User: How can an antibody grip a patch of β-strands where exposed leucines and backbone groups lie among charges of both signs? The target is a tail fiber protein, and the binder is an antibody Fv.

Target: MASILAPGNTAATSTDVVLAAGETATLGVYSAADGQLAGTMRFLVLMATPGADNVVADLTNHNRAVTVAGPGTFRVKRLASDGTAFGVFSEV

Starting design: VH: EVQLVQSGAEVKKPGSSVKVSCKASGYNFTNSLIHWVRQAPGQGLEWIGEIVAYTGDTNYNQKFKDRATLTVDKSTSTAYMELSSLRSEDTAVYYCARETLGGGEAFNFDIWGQGTLVTVSS VL: DIQMTQSPSSVSASVGDRVTITCKASQGIGNELAWYQQKPGKSPKLLIYAANKLASGVPSRFSDSGSGTDFTLTISSLQPEDFATYFCQQLYSASITFGGGTKVEIK

The two are predicted to dock like this:
């Protein structure tokens, strides 16, 4: 497990997760303060293509992780919120 | 060409509701947030709220949360803003604006609709 | 909410003048600041984002300096098409706010 976005509640984008064909990664939300994650998780999982990022999933209180498959470059955008600070991890 | 085209001007009575549409073209609508901003005559800009086009998730300015409803129709690439319990101080031009989700760099409203005048007669 | 305070509220200037407009945030916003130009009867147009990046097609006479709480928009040599109202905007928090605007008028 590696943090690709530190916990926060302001708008931000994770570092890139670059996958080759046949590779997978699990992308998920975490908080610094382990426990019930009250408040709104507002995260979009993006796959880069030439000239655009494309939404392929979201991360919410009810779906806190998603597995993505290569080939491709993935990143996660946190939308600003007033709630609990959340970060993003990757697990290859 | 990337465009946001809004519905036409409306005249409303106090206590009624208005629903303004914002049709997107020239880009993948689900790869954006749509923001709504209003401007009363001679006044500055006031943010109403935002909607994630992919998920329909919303976030509202606290001032409007009890009266505003933002929705999207992905099949028509159209965002909607409904404002209820209208008062004369709601007379304003209402804009939609795009925030693109590209590249991780840009938190900005790069494309705006032409605006929709809503007049609430007292 | 983060309050955005612009000054001055208006400025009279001549073509060729250097114009500066300030925007102060009530708390630190990093570089999450944008500037917009609005001409009468038109929608706002993005000029600057991330506090220092010019939007596509914006002339280099427009620039921003500052960070954190204090930001300054500069028009280095005012042109006839620059007479407009200018707004700053913070995008740092979930509740987006704009400055009150600065009207740049011909002298």
């Amino acid at each position: 497990m590696a943090s690709i976005l530190a916990p926060g509640n302001t708008a931000a984008t994770s570092t890139d997760v670059v996958l080759a064909a046949g590779e997978t990664a699990t992308l998920g939300v975490y908080s610094a303060a382990d426990g019930q994650l009250a408040g709104t998780m507002r995260f979009l999982v993006l796959m880069a293509t030439p000239g655009a990022d494309n939404v392929v999933a979201d991360l919410t209180n009810h779906n806190r992780a998603v597995t993505v498959a290569g080939p491709g470059t993935f990143r996660v955008k946190r939308l600003a919120s007033d709630g609990t600070a959340f970060g993003v991890f990757s697990e290859v | 060409e990337v465009q946001l085209v809004q519905s036409g001007a409306e005249v409303k009575k106090p206590g009624s509701s208005v629903k303004v549409s914002c049709k997107a073209s020239g880009y993948n609508f689900t790869n954006s947030l749509i923001h709504w901003v209003r401007q009363a005559p001679g006044q500055g800009l006031e943010w109403i709220g935002e909607i994630v086009a992919y998920t329909g998730d919303t976030n509202y300015n606290q001032k409007f949360k009890d009266r505003a409803t933002l929705t999207v129709d992905k099949s028509t690439s159209t965002a909607y803003m409904e404002l209820s319990s209208l008062r004369s101080e709601d007379t304003a031009v209402y804009y939609c604006a795009r925030e693109t989700l590209g590249g991780g760099e840009a938190f900005n409203f790069d494309i705006w609709g032409q605006g929709t005048l809503v007049t609430v007669s007292s | 909410d983060i309050q955005m305070t612009q000054s001055p509220s208006s400025v009279s200037a001549s073509v060729g003048d250097r114009v500066t407009i300030t925007c102060k945030a009530s708390q630190g916003i990093g570089n999450e600041l944008a500037w917009y130009q609005q001409k009468p009867g038109k929608s706002p147009k993005l000029l600057i984002y991330a506090a220092n990046k010019l939007a596509s097609g914006v002339p280099s006479r427009f620039s921003d300096s500052g960070s954190g709480t204090d930001f300054t928009l500069t028009i280095s040599s005012l042109q006839p098409e620059d007479f407009a109202t200018y707004f700053c905007q913070q995008l740092y928090s979930a509740s987006i706010t704009f400055g009150g605007g600065t009207k740049v008028e011909i002298k």

Expert: It has to cover nonpolar surface while finding partners for the polar groups it takes out of water. All structures and binding outcomes here come from computation rather than experiment. Residues are numbered sequentially along each chain, not by an antibody scheme.

User: Heavy-chain Thr55, in CDR-H2, rests against target Asp58. Weaker or stronger in the prediction: the binder with p.Thr55Asn?

Expert: Stronger, as computed, so this variant becomes the running best. Asn55 hydrogen-bonds to target Asp58, probably because its amide reaches the carboxylate better than threonine's hydroxyl does. Heavy-chain Tyr54 also gains contact with Asp58, while heavy-chain Asn31 loses a bond to the target's Asp53 backbone.

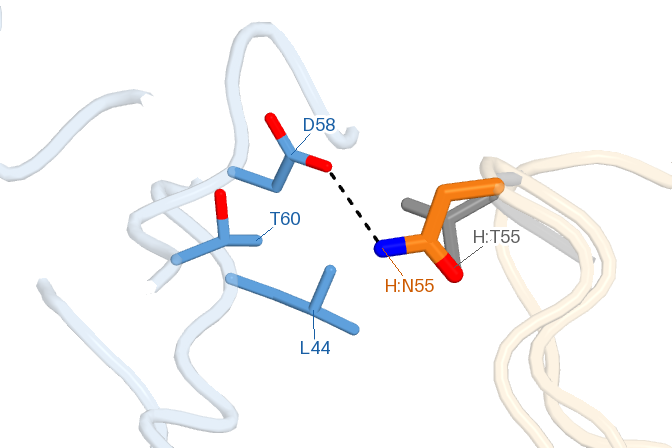
Heavy-chain p.Thr55Asn near target Leu44, Asp58 and Thr60, with the old side chain gray, the new one orange and target residues blue. Each close-up shows one of several predicted models, with close polar atoms joined by dashes; a bond that most other predictions lack is treated as absent in the text.

User: Heavy-chain Asn31 hydrogen-bonds to target Asn54 and the Val55 backbone. Heavy-chain Tyr54 lies over target Val55, Ala57 and Asp58, bonding to the Val56 backbone. Does p.Asn31Gln with p.Tyr54Trp improve modelled binding?

Expert: No; predicted binding is about the same, and the running best stays. Gln31 keeps the backbone bond but only touches target Asn54. Trp54 trades its hydrogen bond for packing against target Val56. Added packing may offset the lost bonds.

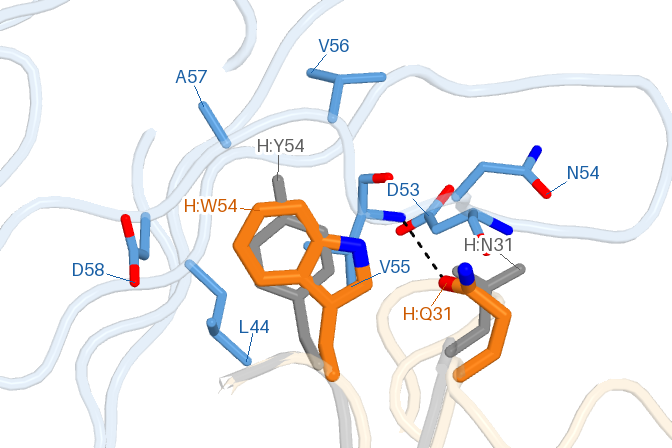
Heavy-chain p.Asn31Gln and p.Tyr54Trp beside target Leu44 and Asp53 through Asp58.

User: Heavy-chain Leu101, in CDR-H3, contacts target Leu44, Leu46 and Lys77. Is p.Leu101Met, with heavy-chain p.Asn31Lys beside target Asn54, predicted to bind weaker than the running best, or stronger?

Expert: Much weaker, by prediction, and both are dropped. No reliable binding arrangement emerges, so contacts cannot explain the loss or assign it to either mutation.

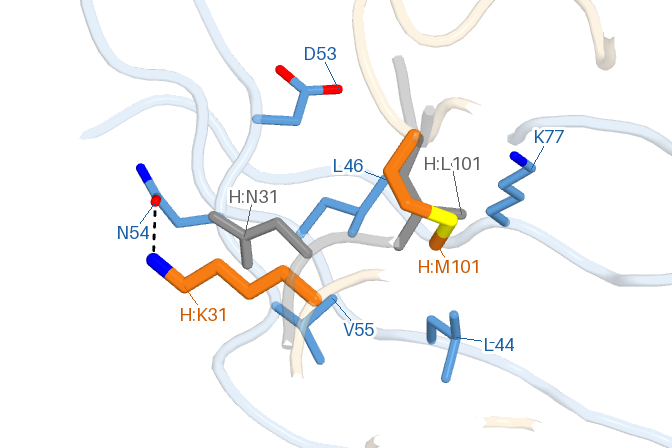
Heavy-chain p.Leu101Met and p.Asn31Lys with target Leu44, Leu46, Asn54 and Lys77.

User: Heavy-chain Asn55 bonds to target Asp58, while light-chain Glu32 has no steady partner on the target. Good or bad for computed binding: p.Asn55Asp with p.Glu32Gly?

Expert: Very bad, in the prediction, so neither is kept. The antibody's placement becomes uncertain. Repulsion between the new aspartate and target Asp58 is plausible, but the glycine could also loosen CDR-L1.

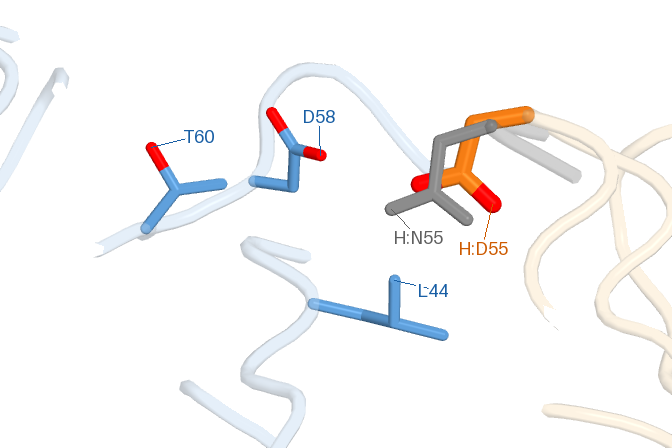
Heavy-chain p.Asn55Asp near target Leu44, Asp58 and Thr60.

User: Back to heavy-chain Tyr54, lying along target Val55 through Asp58. Weaker or stronger in the prediction: the binder with p.Tyr54Asp?

Expert: Far weaker, as modelled, and it is discarded. The antibody sits differently, and Asp54 makes no lasting target contact. A short carboxylate presumably cannot replace the ring's packing and may be repelled by target Asp58.

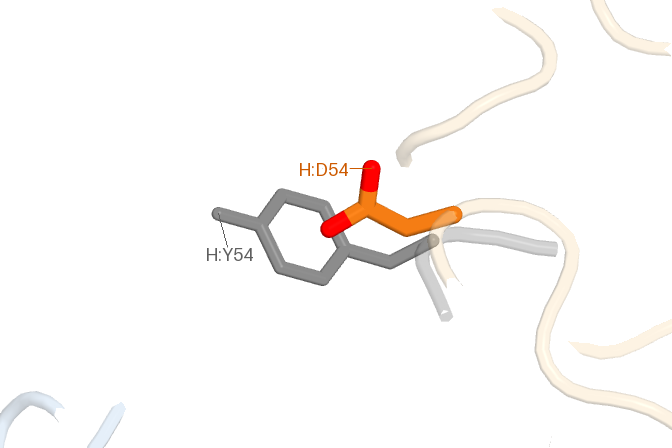
Heavy-chain p.Tyr54Asp, with the old binder laid onto the new pose and no target residue close enough to draw.

User: Heavy-chain Gly103 hydrogen-bonds through its backbone to target Asp53. Is the p.Gly103Ala variant a predicted improvement?

Expert: No; computed binding is roughly unchanged, so glycine stays. Alanine makes the same bond, and heavy-chain Asn31 regains its bond to the target's Asp53 backbone. The added methyl seems to fit without contributing much.

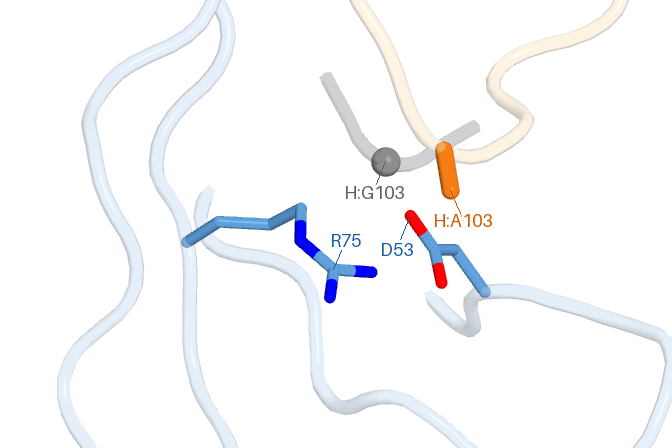
Heavy-chain p.Gly103Ala near target Asp53 and Arg75.

User: Light-chain Ala94, in CDR-L3, touches target Ala80 and Ser81. Is p.Ala94Val, with heavy-chain p.Asn55Leu replacing the partner of target Asp58, predicted to bind weaker or stronger?

Expert: Far weaker is the expectation, and the running best stands. The model yields no trustworthy complex. Leucine's side chain cannot hydrogen-bond to target Asp58, and valine might crowd the target's loop, but their effects are not separated.

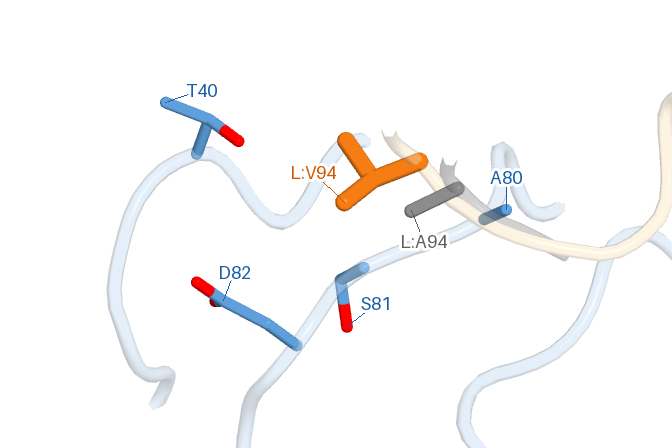
Light-chain p.Ala94Val near target Thr40, Ala80, Ser81 and Asp82.

User: Good or bad for modelled binding: heavy-chain p.Tyr54Met, replacing the ring over target Val55, Ala57 and Asp58?

Expert: Bad, by prediction, though less so than aspartate; tyrosine stays. Methionine still touches target Val55 and Asp58 but loses Ala57 and the Val56 backbone bond. Since the tryptophan-containing variant holds level without that bond, broad aromatic coverage may be what matters most.

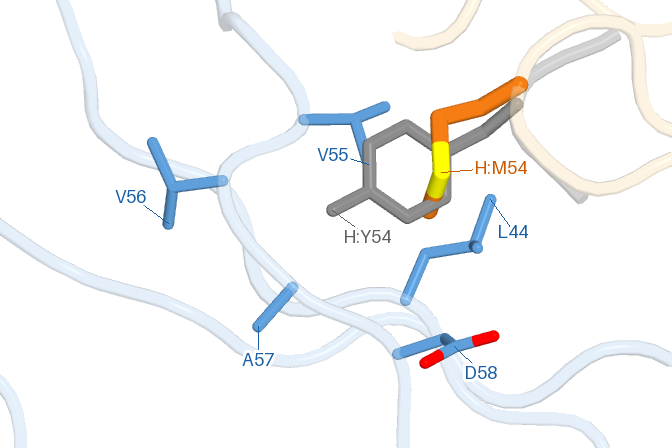
Heavy-chain p.Tyr54Met beside target Leu44 and Val55 through Asp58.

User: Heavy-chain Leu33 meets target Leu79, and light-chain Ala94 meets neighboring Ala80 and Ser81. Weaker or stronger in the prediction: the binder with p.Leu33Trp and p.Ala94Thr?

Expert: Much weaker, as computed, so neither carries forward. The new contacts cannot be placed with confidence. Both side chains grow beside the same target loop, which suggests crowding by one or both.

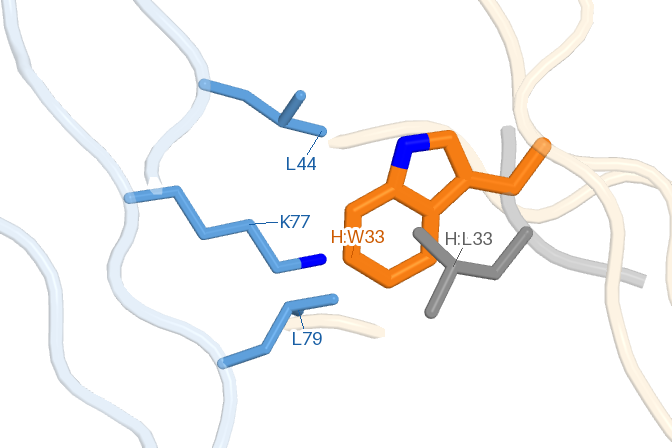
Heavy-chain p.Leu33Trp near target Leu44, Lys77 and Leu79.

User: Light-chain Tyr92 leans on target Thr10. Does p.Tyr92Glu represent a predicted improvement?

Expert: No; modelled binding is neither better nor worse, and tyrosine remains. Glutamate also touches Thr10, so this contact apparently does not require a ring.

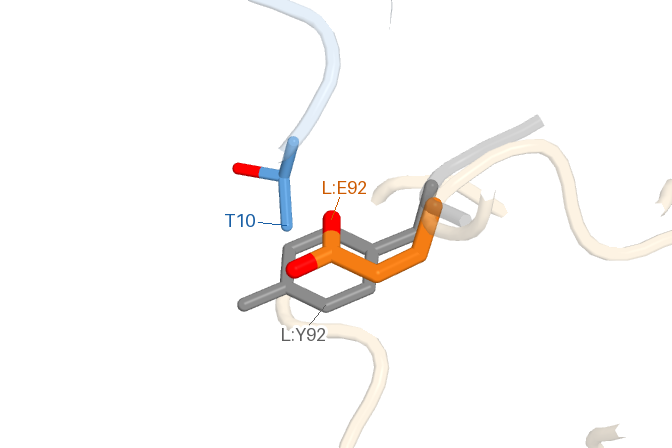
Light-chain p.Tyr92Glu beside target Thr10.

User: In the running best, neither heavy-chain Phe107 nor light-chain Glu32 contacts the target consistently. Would p.Phe107Val with p.Glu32Tyr be expected to bind weaker or stronger?

Expert: Stronger, the prediction says, making this the running best. Tyr32 packs against target Thr10 and Ala11, hydrogen-bonding to Thr10 and the Ala11 backbone, while Val107 only grazes Ala11. Tyrosine's ring and hydroxyl seem suited to this small, partly polar patch, though this variant alone cannot divide the credit.

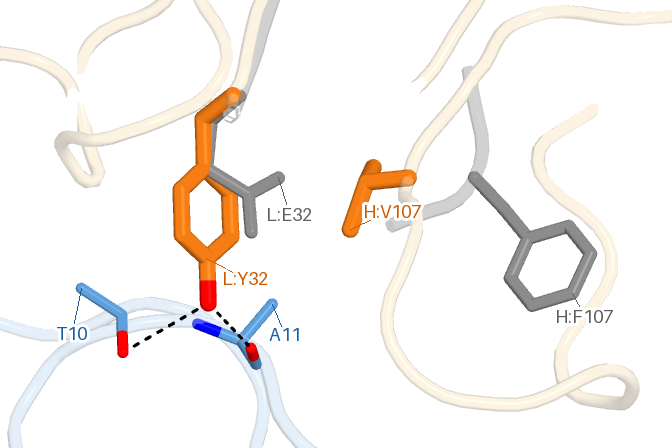
Heavy-chain p.Phe107Val and light-chain p.Glu32Tyr near target Thr10 and Ala11, with the old binder laid onto the new pose.

User: Heavy-chain Val52 sits against target Leu44. Good or bad for computed binding: p.Val52Ile?

Expert: Neither, by prediction, so valine stays. Isoleucine additionally reaches target Leu79, but heavy-chain Asp57 loses its salt bridge to target Arg42. The changes may cancel.

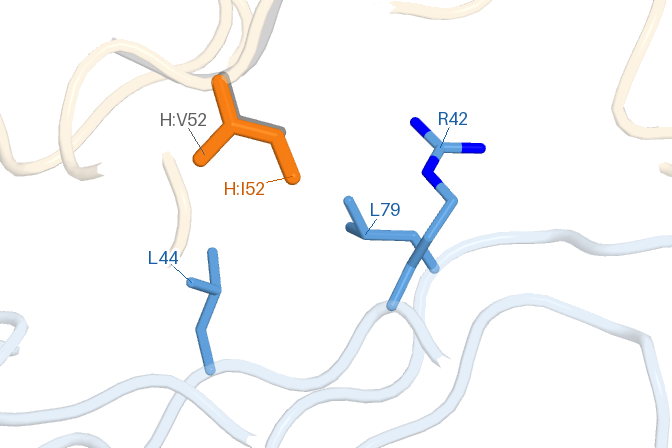
Heavy-chain p.Val52Ile among target Arg42, Leu44 and Leu79.

User: Light-chain Tyr32 now packs against and bonds to target Thr10 and Ala11. Does reverting it, p.Tyr32Glu, improve modelled binding?

Expert: No, it is a predicted regression, and tyrosine is retained. Glutamate holds no steady target contact. Heavy-chain Glu99 also loses its salt bridge to target Lys77, and heavy-chain Gly104 its bond to target Thr13. Because heavy-chain Val107 is unchanged, this isolates a contribution from the tyrosine, probably through anchoring that target loop.

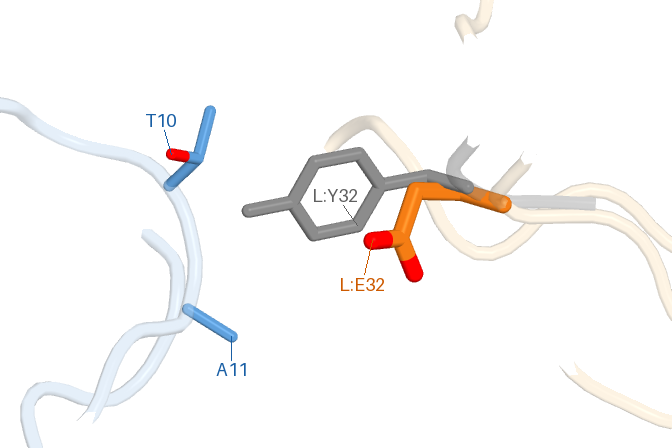
Light-chain p.Tyr32Glu beside target Thr10 and Ala11.

User: Heavy-chain Asn31 currently bonds to target Asn54 and the Asp53 and Val55 backbones; light-chain Ala94 touches target Ser81. Is p.Asn31Asp with p.Ala94Leu predicted to bind weaker or stronger?

Expert: Weaker, according to the model, so both are set aside. Leu94 spreads across target Ala80, Ser81 and Asp82, while Asp31 loses the bond to the target's Asp53 backbone. Replacing a hydrogen-bond donor with a negative charge there may be costly, though the leucine could share the blame.

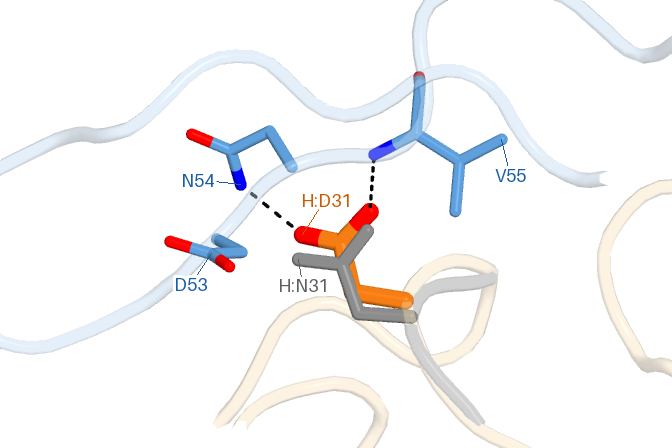
Heavy-chain p.Asn31Asp near target Asp53, Asn54 and Val55.

User: Heavy-chain Thr100 just brushes target Lys77, and heavy-chain Gly104 bonds through its backbone to target Thr13. Would p.Thr100Trp with p.Gly104Arg be expected to bind weaker than the running best, or stronger?

Expert: Stronger, by prediction, and it becomes the running best. Trp100 rests on target Ala52. Arg104 forms a salt bridge with target Asp16 and lies against target Arg75 despite their like charges. Elsewhere in CDR-H3, Glu99 loses its salt bridge and Leu101 its packing, while the backbones of Leu101 and Gly102 gain bonds to target Lys77 and Asp53, respectively. The gains presumably outweigh the losses, but neither mutation can be credited alone.

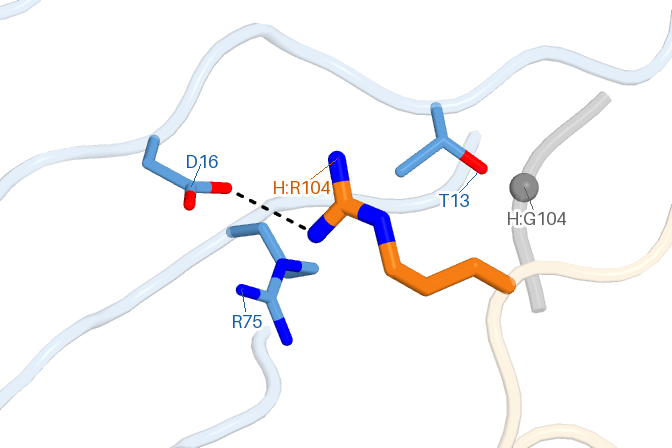
Heavy-chain p.Gly104Arg near target Thr13, Asp16 and Arg75.

User: Which design is best overall?

Expert: The one carrying heavy-chain p.Thr55Asn, p.Thr100Trp, p.Gly104Arg and p.Phe107Val with light-chain p.Glu32Tyr. It is predicted to bind far better than the start, with a confidently modelled interface.

Final design: VH: EVQLVQSGAEVKKPGSSVKVSCKASGYNFTNSLIHWVRQAPGQGLEWIGEIVAYNGDTNYNQKFKDRATLTVDKSTSTAYMELSSLRSEDTAVYYCAREWLGGREAVNFDIWGQGTLVTVSS VL: DIQMTQSPSSVSASVGDRVTITCKASQGIGNYLAWYQQKPGKSPKLLIYAANKLASGVPSRFSDSGSGTDFTLTISSLQPEDFATYFCQQLYSASITFGGGTKVEIK

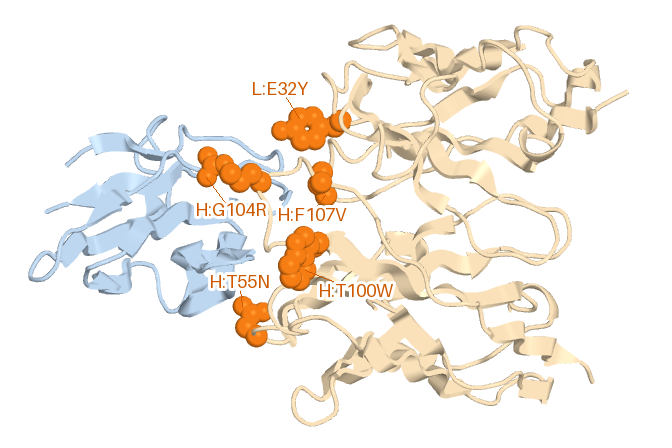
The whole final complex, with the target pale blue, the binder pale orange and side chains that differ from the start as orange spheres.

User: What does this target want from a binder?

Expert: Along the target's Asp53 to Asp58 stretch, the predictions favor amides at heavy-chain 31 and 55 and an aromatic ring at heavy-chain 54. They favor tyrosine at light-chain 32 against target Thr10 and Ala11, and heavy-chain Trp100 and Arg104 as a pair, reaching target Ala52 and Asp16. The best design also retains heavy-chain Leu33 and Val52 on target Leu79 and Leu44, and heavy-chain Glu50 and Asp57 against target Arg42, although no variant tests those acids.

The predictions argue against aspartate or methionine at heavy-chain 54 and glutamate at light-chain 32. Less certainly, since the evidence comes from paired mutations, they disfavor charges at heavy-chain 31, aspartate or leucine at heavy-chain 55, and extra bulk at heavy-chain 33 or light-chain 94.